# Mutating a minibinder against a Bacillales DUF2577 domain-containing protein

The binder covered three patches of a DUF2577 domain-containing protein from Bacillales: one face of the N-terminal helix, a central loop leading into a short helix, and a loop and strand near the C-terminus.

Target sequence: MSLKQKMLKIAEQAQHASSPVMLVKGEVVSPPPNISVRLKSNSKLVIPSSMIMIAEHLKNHSRQIRVNGGSTNTYEFMDELKSGDKVMVASIQGGQSFFIIDRY

Starting binder, 87 residues: GIVHVERTGKLSNGRTLIIYFFTPESQVKKNEKKIEEYTKEVLDTLNELISKHPGVDIDKVVSAFAANASDLELGDDLYMRIRLPPN

The two are predicted to dock like this:
Amino acid sequence: MSLKQKMLKIAEQAQHASSPVMLVKGEVVSPPPNISVRLKSNSKLVIPSSMIMIAEHLKNHSRQIRVNGGSTNTYEFMDELKSGDKVMVASIQGGQSFFIIDRY
Amino acid sequence: GIVHVERTGKLSNGRTLIIYFFTPESQVKKNEKKIEEYTKEVLDTLNELISKHPGVDIDKVVSAFAANASDLELGDDLYMRIRLPPN
Repeated sequence: MSLKQKMLKIAEQAQHASSPVMLVKGEVVSPPPNISVRLKSNSKLVIPSSMIMIAEHLKNHSRQIRVNGGSTNTYEFMDELKSGDKVMVASIQGGQSFFIIDRY
Repeated sequence: GIVHVERTGKLSNGRTLIIYFFTPESQVKKNEKKIEEYTKEVLDTLNELISKHPGVDIDKVVSAFAANASDLELGDDLYMRIRLPPN
């Protein structure tokens, strides 16, 4: 069966199928800025950064905090993902894109 | 290790498709011609669907390609994933 024939078959069946969000375990292969992740569900693929979204708390980020209604202070959180980190990942739209939710 | 090669193409509805090919680094040059041929075939097939089947939800179709990617095996340690960004 040709690639076109396989694609047309899948397209015909798509009307009757769903592509739910799936939670999958993974491991960070390369850290930001060029994040990449290997999924436990398919260890043959290293998912590249253009397919990956990262939760803000897993980035180096700043927050403004107000204590007791006073002035705000800026706090820097150095929480960036590192190679080898074990992560929980949401696979979106059948696996078109991935959202890294948190370390585990 | 496995590396990826990205190809993009504009569909007839104006949207940009991204195709990811995964293959061992040692096979990238060997597979380069196949990558170009498959890129054309994927774009042509999606454009045919858009043209001949205007009621088809293209976003749902591409999600189905992602979910059924194992059925789109190309051989030669060459794997494909298809993404249609929103807009």

Each effect reported here came from rating a predicted interface, so structures and outcomes alike were computed, not measured. Every mutant was made from and compared with the working design, the best design up to that point.

## p.Tyr20Trp

The p.Tyr20Trp mutant ranked far worse than the starting design. On binder strand 2, Tyr20 had rested against target Pro48 and Met51 and hydrogen-bonded to Ser50. The mutant could not be placed reliably on the target. Tryptophan is bulkier and lacks the hydroxyl, so it may have fitted this site poorly.

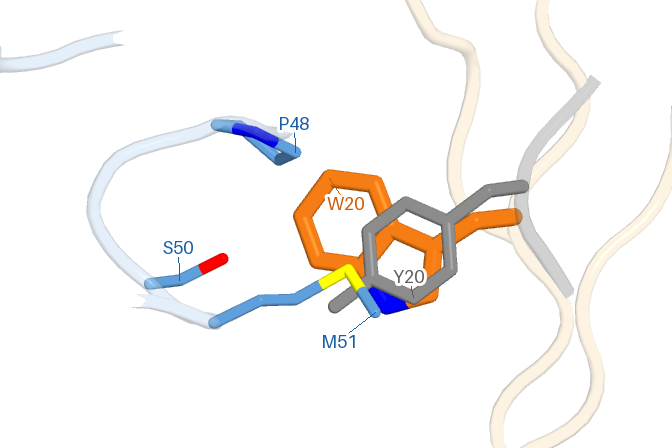
The p.Tyr20Trp site, with the old side chain in gray, the new one in orange, and target Pro48, Ser50 and Met51 in blue. Dashes in these pictures mark polar contacts in a single prediction; some don't hold up in repeat predictions, and the text doesn't count them.

## p.Ile2His and p.Phe65Glu

Together, p.Ile2His and p.Phe65Glu weakened the modelled interaction and were dropped. Binder Ile2, on strand 1, had only grazed target Lys44, whereas Phe65, on helix 2, had lain against target Met7 and Ile10. No trustworthy pose emerged. A carboxylate facing that hydrophobic patch was the likelier cause, though the mutations were not tested separately.

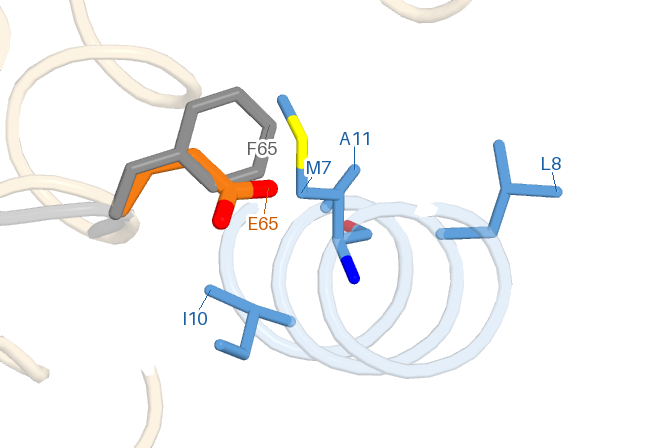
The p.Phe65Glu site with target Met7, Leu8, Ile10 and Ala11.

## p.Val61Ala and p.Ile82Phe

The mutant carrying p.Val61Ala and p.Ile82Phe outperformed the working design in silico and replaced it. Binder position 61, on helix 2, still met target Ala11, and position 82, on strand 3, still only brushed target Gln96. The changes lay elsewhere: binder Val56 and the Asp57 backbone engaged target Gln15, and binder Phe65 reached target Ala11, while binder Asn68 left target Ile10. The smaller alanine may have let the helices settle closer, but neither mutation could be credited alone.

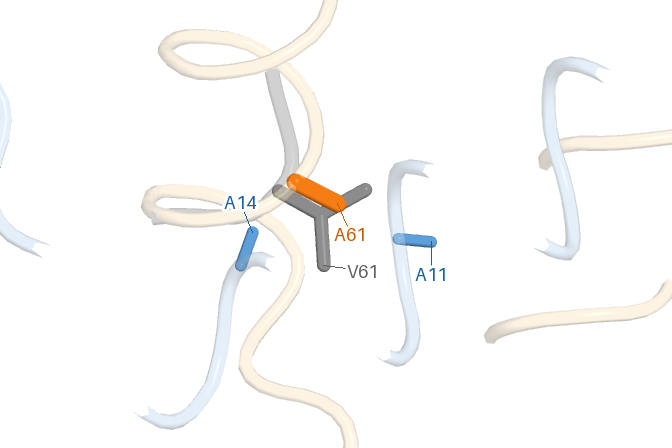
The p.Val61Ala site with target Ala11 and Ala14.

## p.Asp71Lys and p.Arg81Leu

Combining p.Asp71Lys and p.Arg81Leu gave a better predicted binder, and both were kept. On binder strand 3, Arg81 had contacted target Leu45; leucine held that contact and added target Met51 and Phe98. A nonpolar side chain plausibly suited this hydrophobic cluster better than a charged one, although the paired mutation may also have contributed. Binder position 71, on helix 2, lost its faint contact with target Lys6 and Ile10.

Elsewhere, binder Ile2 and Phe22 gained packing against the target's central loop. Binder Glu6 lost its hydrogen bond to target Ser50, and binder Tyr79 left target Leu45.

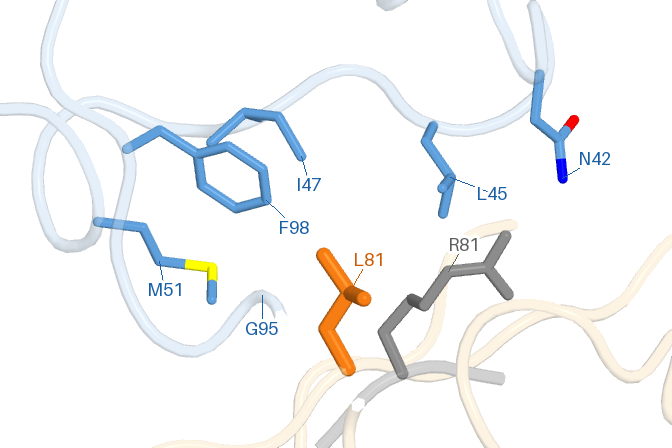
The p.Arg81Leu site with target Leu45, Ile47, Met51 and Phe98.

## p.Phe82Gln

With p.Phe82Gln, the modelled interaction became much weaker, so phenylalanine stayed. Binder Phe82 had only skimmed target Met51, Gly95 and Gln96. Binder Gln82 gained a backbone hydrogen bond to target Gln96, and binder Arg83 also bonded to that residue, but binder Ser63 lost its bond there and Phe22 left target Ile47. These exchanges hardly explained so large a drop. A hydrophobic residue here may have supported the binder's own core.

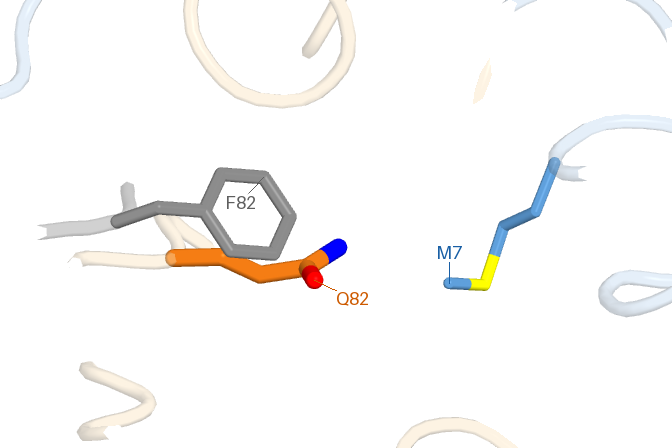
The p.Phe82Gln site with target Met7.

## p.Lys60Phe and p.Leu84Phe

The pair p.Lys60Phe and p.Leu84Phe was predicted to impair binding severely and was discarded. Binder Lys60, on helix 2, had lightly touched target Ala14, Gln15 and Ala17, and binder loop residue Leu84 had bonded through its backbone to target Gln96. The mutant's placement was uncertain, leaving it unclear whether one aromatic ring or both caused the loss.

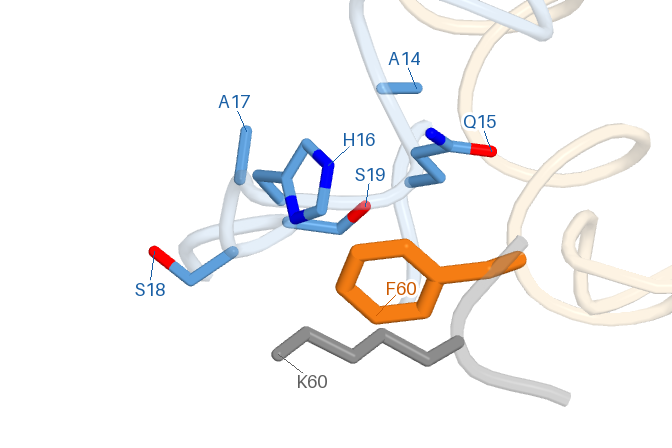
The p.Lys60Phe site with target Ala14, Gln15 and Ala17.

## p.Tyr79Leu

The p.Tyr79Leu mutant ranked better and became the working design. On binder strand 3, tyrosine had leaned on target Lys44, whereas leucine met target Leu45. Binder Glu6 regained its hydrogen bond to target Ser50, and binder Glu73 formed a salt bridge with target Lys44. The compact aliphatic side chain probably fitted against the target leucine more easily and may have freed the lysine to pair.

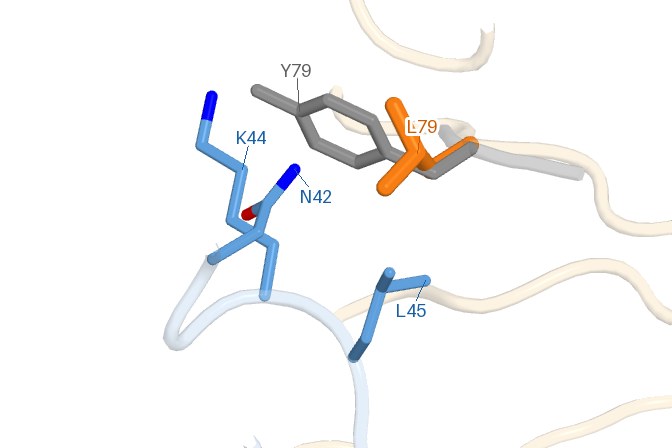
The p.Tyr79Leu site with target Asn42, Lys44 and Leu45.

## p.Gly55Ile and p.Arg83Leu

Carrying p.Gly55Ile and p.Arg83Leu, the next mutant underperformed badly in silico and was set aside. Binder Gly55, in a loop, had been at the edge of contact with target Gln15, and Arg83, on strand 3, had lain against target Gln96. There was no dependable complex to inspect. The loop may have needed glycine's backbone freedom, or position 83 a long polar side chain.

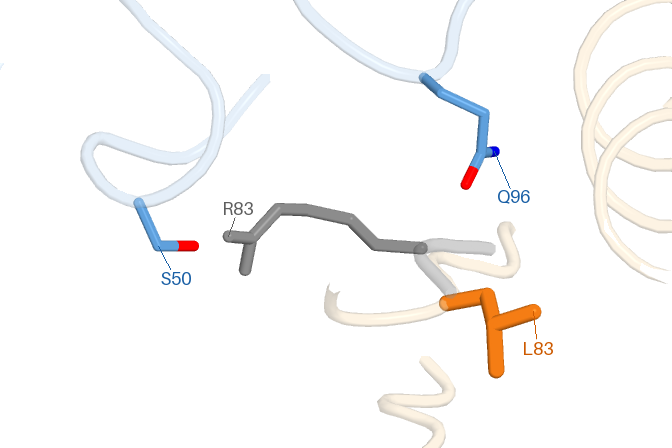
The p.Arg83Leu site with target Ser50 and Gln96.

## p.Ser63Leu

On its own, p.Ser63Leu made a far poorer predicted binder and was not kept. From binder helix 2, Ser63 had nestled against target Gln93 and hydrogen-bonded to its backbone and to target Gln96. The mutant had no well-defined binding pose. Leucine's side chain cannot form hydrogen bonds and was probably too large for this polar niche.

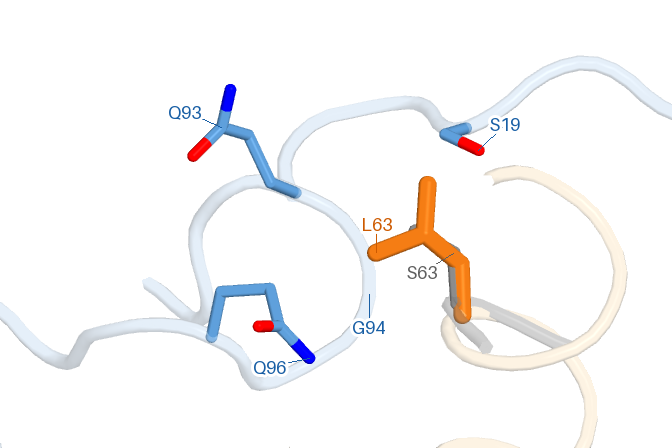
The p.Ser63Leu site with target Ser19, Gln93, Gly94 and Gln96.

## p.Ile2Val and p.Leu81Ala

After p.Ile2Val and p.Leu81Ala, the design ranked worse, and both were reverted. At binder position 2, valine retained target Val46 but lost Lys44. At position 81, leucine's packing against target Leu45, Met51 and Phe98 shrank to a glancing contact with Met51. Binder Phe22 and Asn68 also lost contacts. Both mutations shortened side chains, so reduced hydrophobic packing was the likely cause.

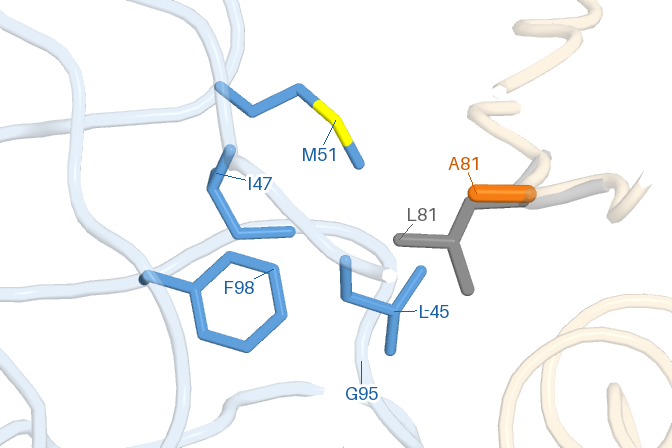
The p.Leu81Ala site with target Leu45, Met51 and Phe98.

## p.Arg83Lys

The p.Arg83Lys mutation left the modelled interaction essentially unchanged, and arginine was retained. Binder Arg83 had packed against target Gln96, while lysine only brushed target Ser50 and Gln96. That packing therefore seemed dispensable, at least when the side chain stayed long and positively charged.

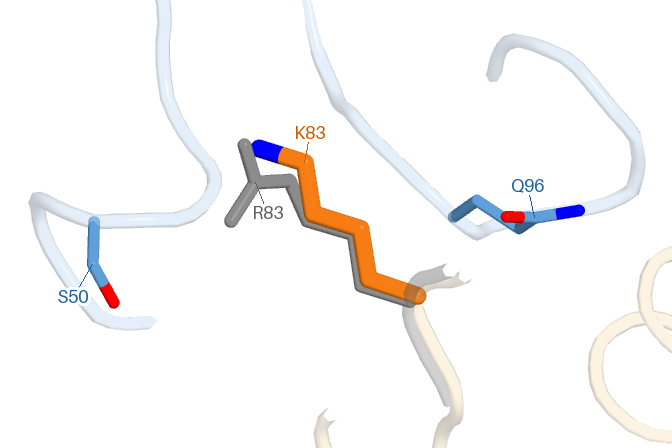
The p.Arg83Lys site with target Ser50 and Gln96.

## p.Asp57Ser and p.Asn68Phe

The p.Asp57Ser and p.Asn68Phe mutant underperformed in silico and was dropped. Binder loop position 57 kept its backbone hydrogen bond to target Gln15, and position 68, on helix 2, touched target Ile10 both before and after. The salt bridge from binder Glu73 to target Lys44 disappeared, but contacts at the mutated sites did not explain the result.

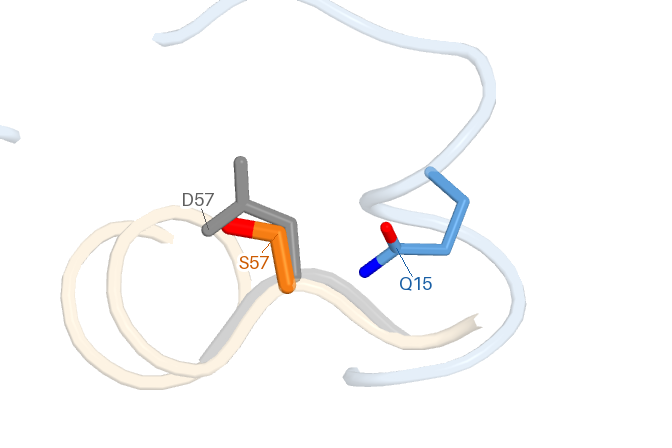
The p.Asp57Ser site with target Gln15.

## p.Glu6Asn and p.Glu41Lys

Introducing p.Glu6Asn and p.Glu41Lys was predicted to impair binding, so both glutamates stayed. On binder strand 1, the shorter Asn6 lost the hydrogen bond to target Ser50. On helix 1, Glu41 had packed against target Leu3 and Lys4 and bonded to the Lys4 backbone; lysine scarcely reached Leu3 and may have been repelled by the target lysine. A new backbone bond from binder Asp76 to target Lys44 apparently did not compensate.

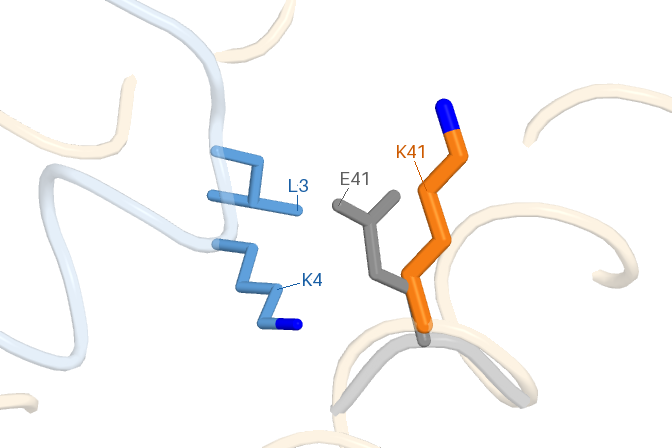
The p.Glu41Lys site with target Leu3 and Lys4.

## p.Val56Ile and p.Glu73Pro

With p.Val56Ile and p.Glu73Pro, the modelled interaction grew stronger, and both loop mutations were carried forward. Binder Val56 had contacted target Gln15, and the larger isoleucine also reached Ala11 and Glu12. Binder Pro73 exchanged the salt bridge with target Lys44 for packing against target Leu3 and Lys6, while binder Leu72 shifted from target Lys6 and Ile10 to Leu3. Either mutation could have helped by adding nonpolar surface against the target helix.

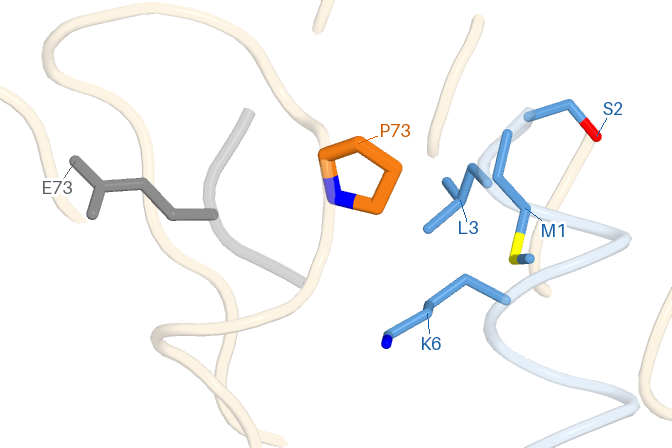
The p.Glu73Pro site with target Met1, Ser2, Leu3 and Lys6, the old binder overlaid on the new pose.

## p.Phe65Ala and p.Leu79Lys

Pairing p.Phe65Ala with p.Leu79Lys produced a much poorer predicted binder, which was discarded. Binder Phe65 had covered target Met7, Ile10 and Ala11, whereas alanine made no lasting contact. Binder Lys79 kept target Lys44 but lost Leu45, and several contacts elsewhere rearranged. A cavity against the helix and neighboring positive charges at the loop were both plausible causes.

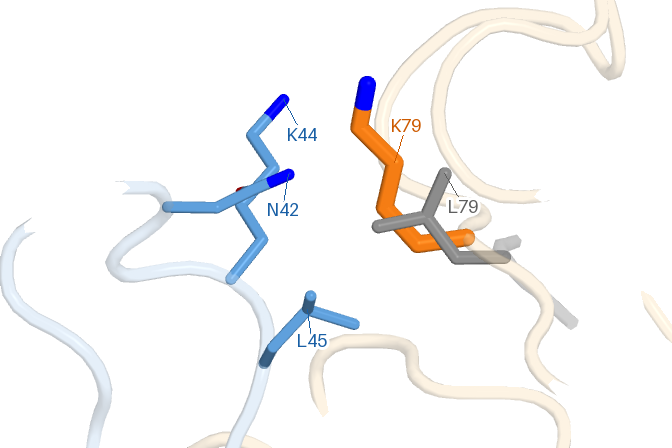
The p.Leu79Lys site with target Asn42, Lys44 and Leu45.

## p.Glu6Ile and p.Leu72Val

The mutant with p.Glu6Ile and p.Leu72Val ranked far worse and was not adopted. Binder Ile6 could not replace glutamate's hydrogen bond to target Ser50. In the binder loop, Leu72 had rested on target Leu3, but valine only grazed Leu3, Lys6 and Ile10, and binder Pro73 lost target Leu3 too. The polar and hydrophobic losses could not be separated.

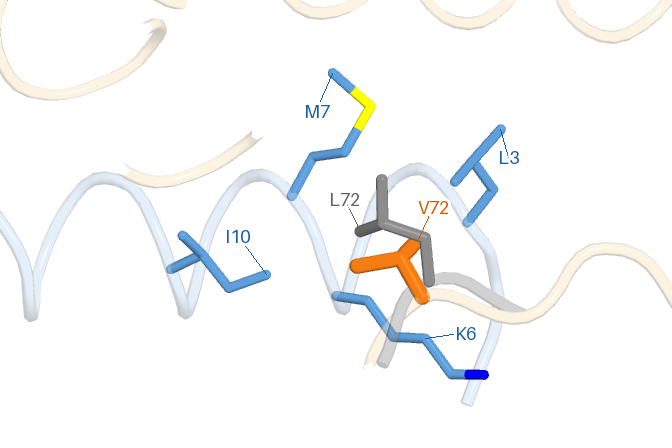
The p.Leu72Val site with target Leu3, Lys6, Met7 and Ile10.

## The resulting design

The best design overall carried p.Val56Ile, p.Val61Ala, p.Asp71Lys, p.Glu73Pro, p.Tyr79Leu, p.Arg81Leu and p.Ile82Phe. It ranked far better than the start, and its interface was predicted with confidence.

Final sequence: GIVHVERTGKLSNGRTLIIYFFTPESQVKKNEKKIEEYTKEVLDTLNELISKHPGIDIDKAVSAFAANASKLPLGDDLLMLFRLPPN

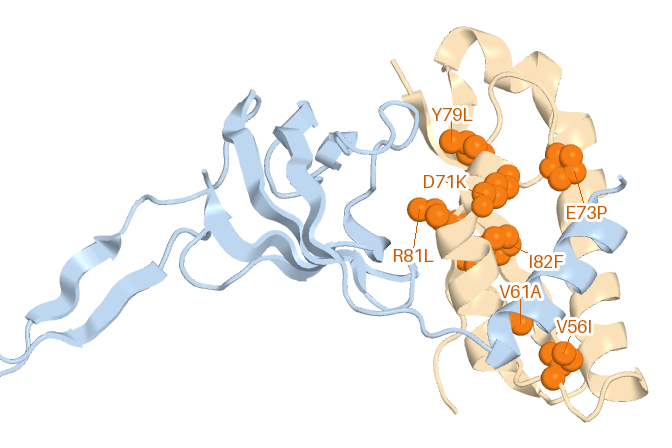
The whole final complex, with the target in pale blue, the binder in pale orange, and side chains that differ from the start as orange spheres.

## What the predictions favored

Along the target's N-terminal helix, the predictions favored hydrophobic cover: binder Phe65 over target Met7, Ile10 and Ala11, binder Ile56 and a small Ala61 by target Ala11, and binder Leu72 and Pro73 against target Leu3. Acidic binder Glu41 and Glu48 flanked target Lys4.

At the central patch, they favored leucines at binder positions 79 and 81 against the cluster of target Leu45, Met51 and Phe98. Binder Tyr20 and Phe22 covered target Pro48, and binder Glu6 bonded to target Ser50. Near target Gln93 and Gln96, they favored a small hydrogen-bonding serine at binder position 63, while position 83 accepted arginine or lysine.

The clearest binder substitutions to avoid were tryptophan at 20, leucine at 63 and glutamine at 82. Paired mutations argued less directly against shrinking positions 65, 72 or 81, placing charge at 65, 79 or 81, and giving up the glutamates at 6 and 41.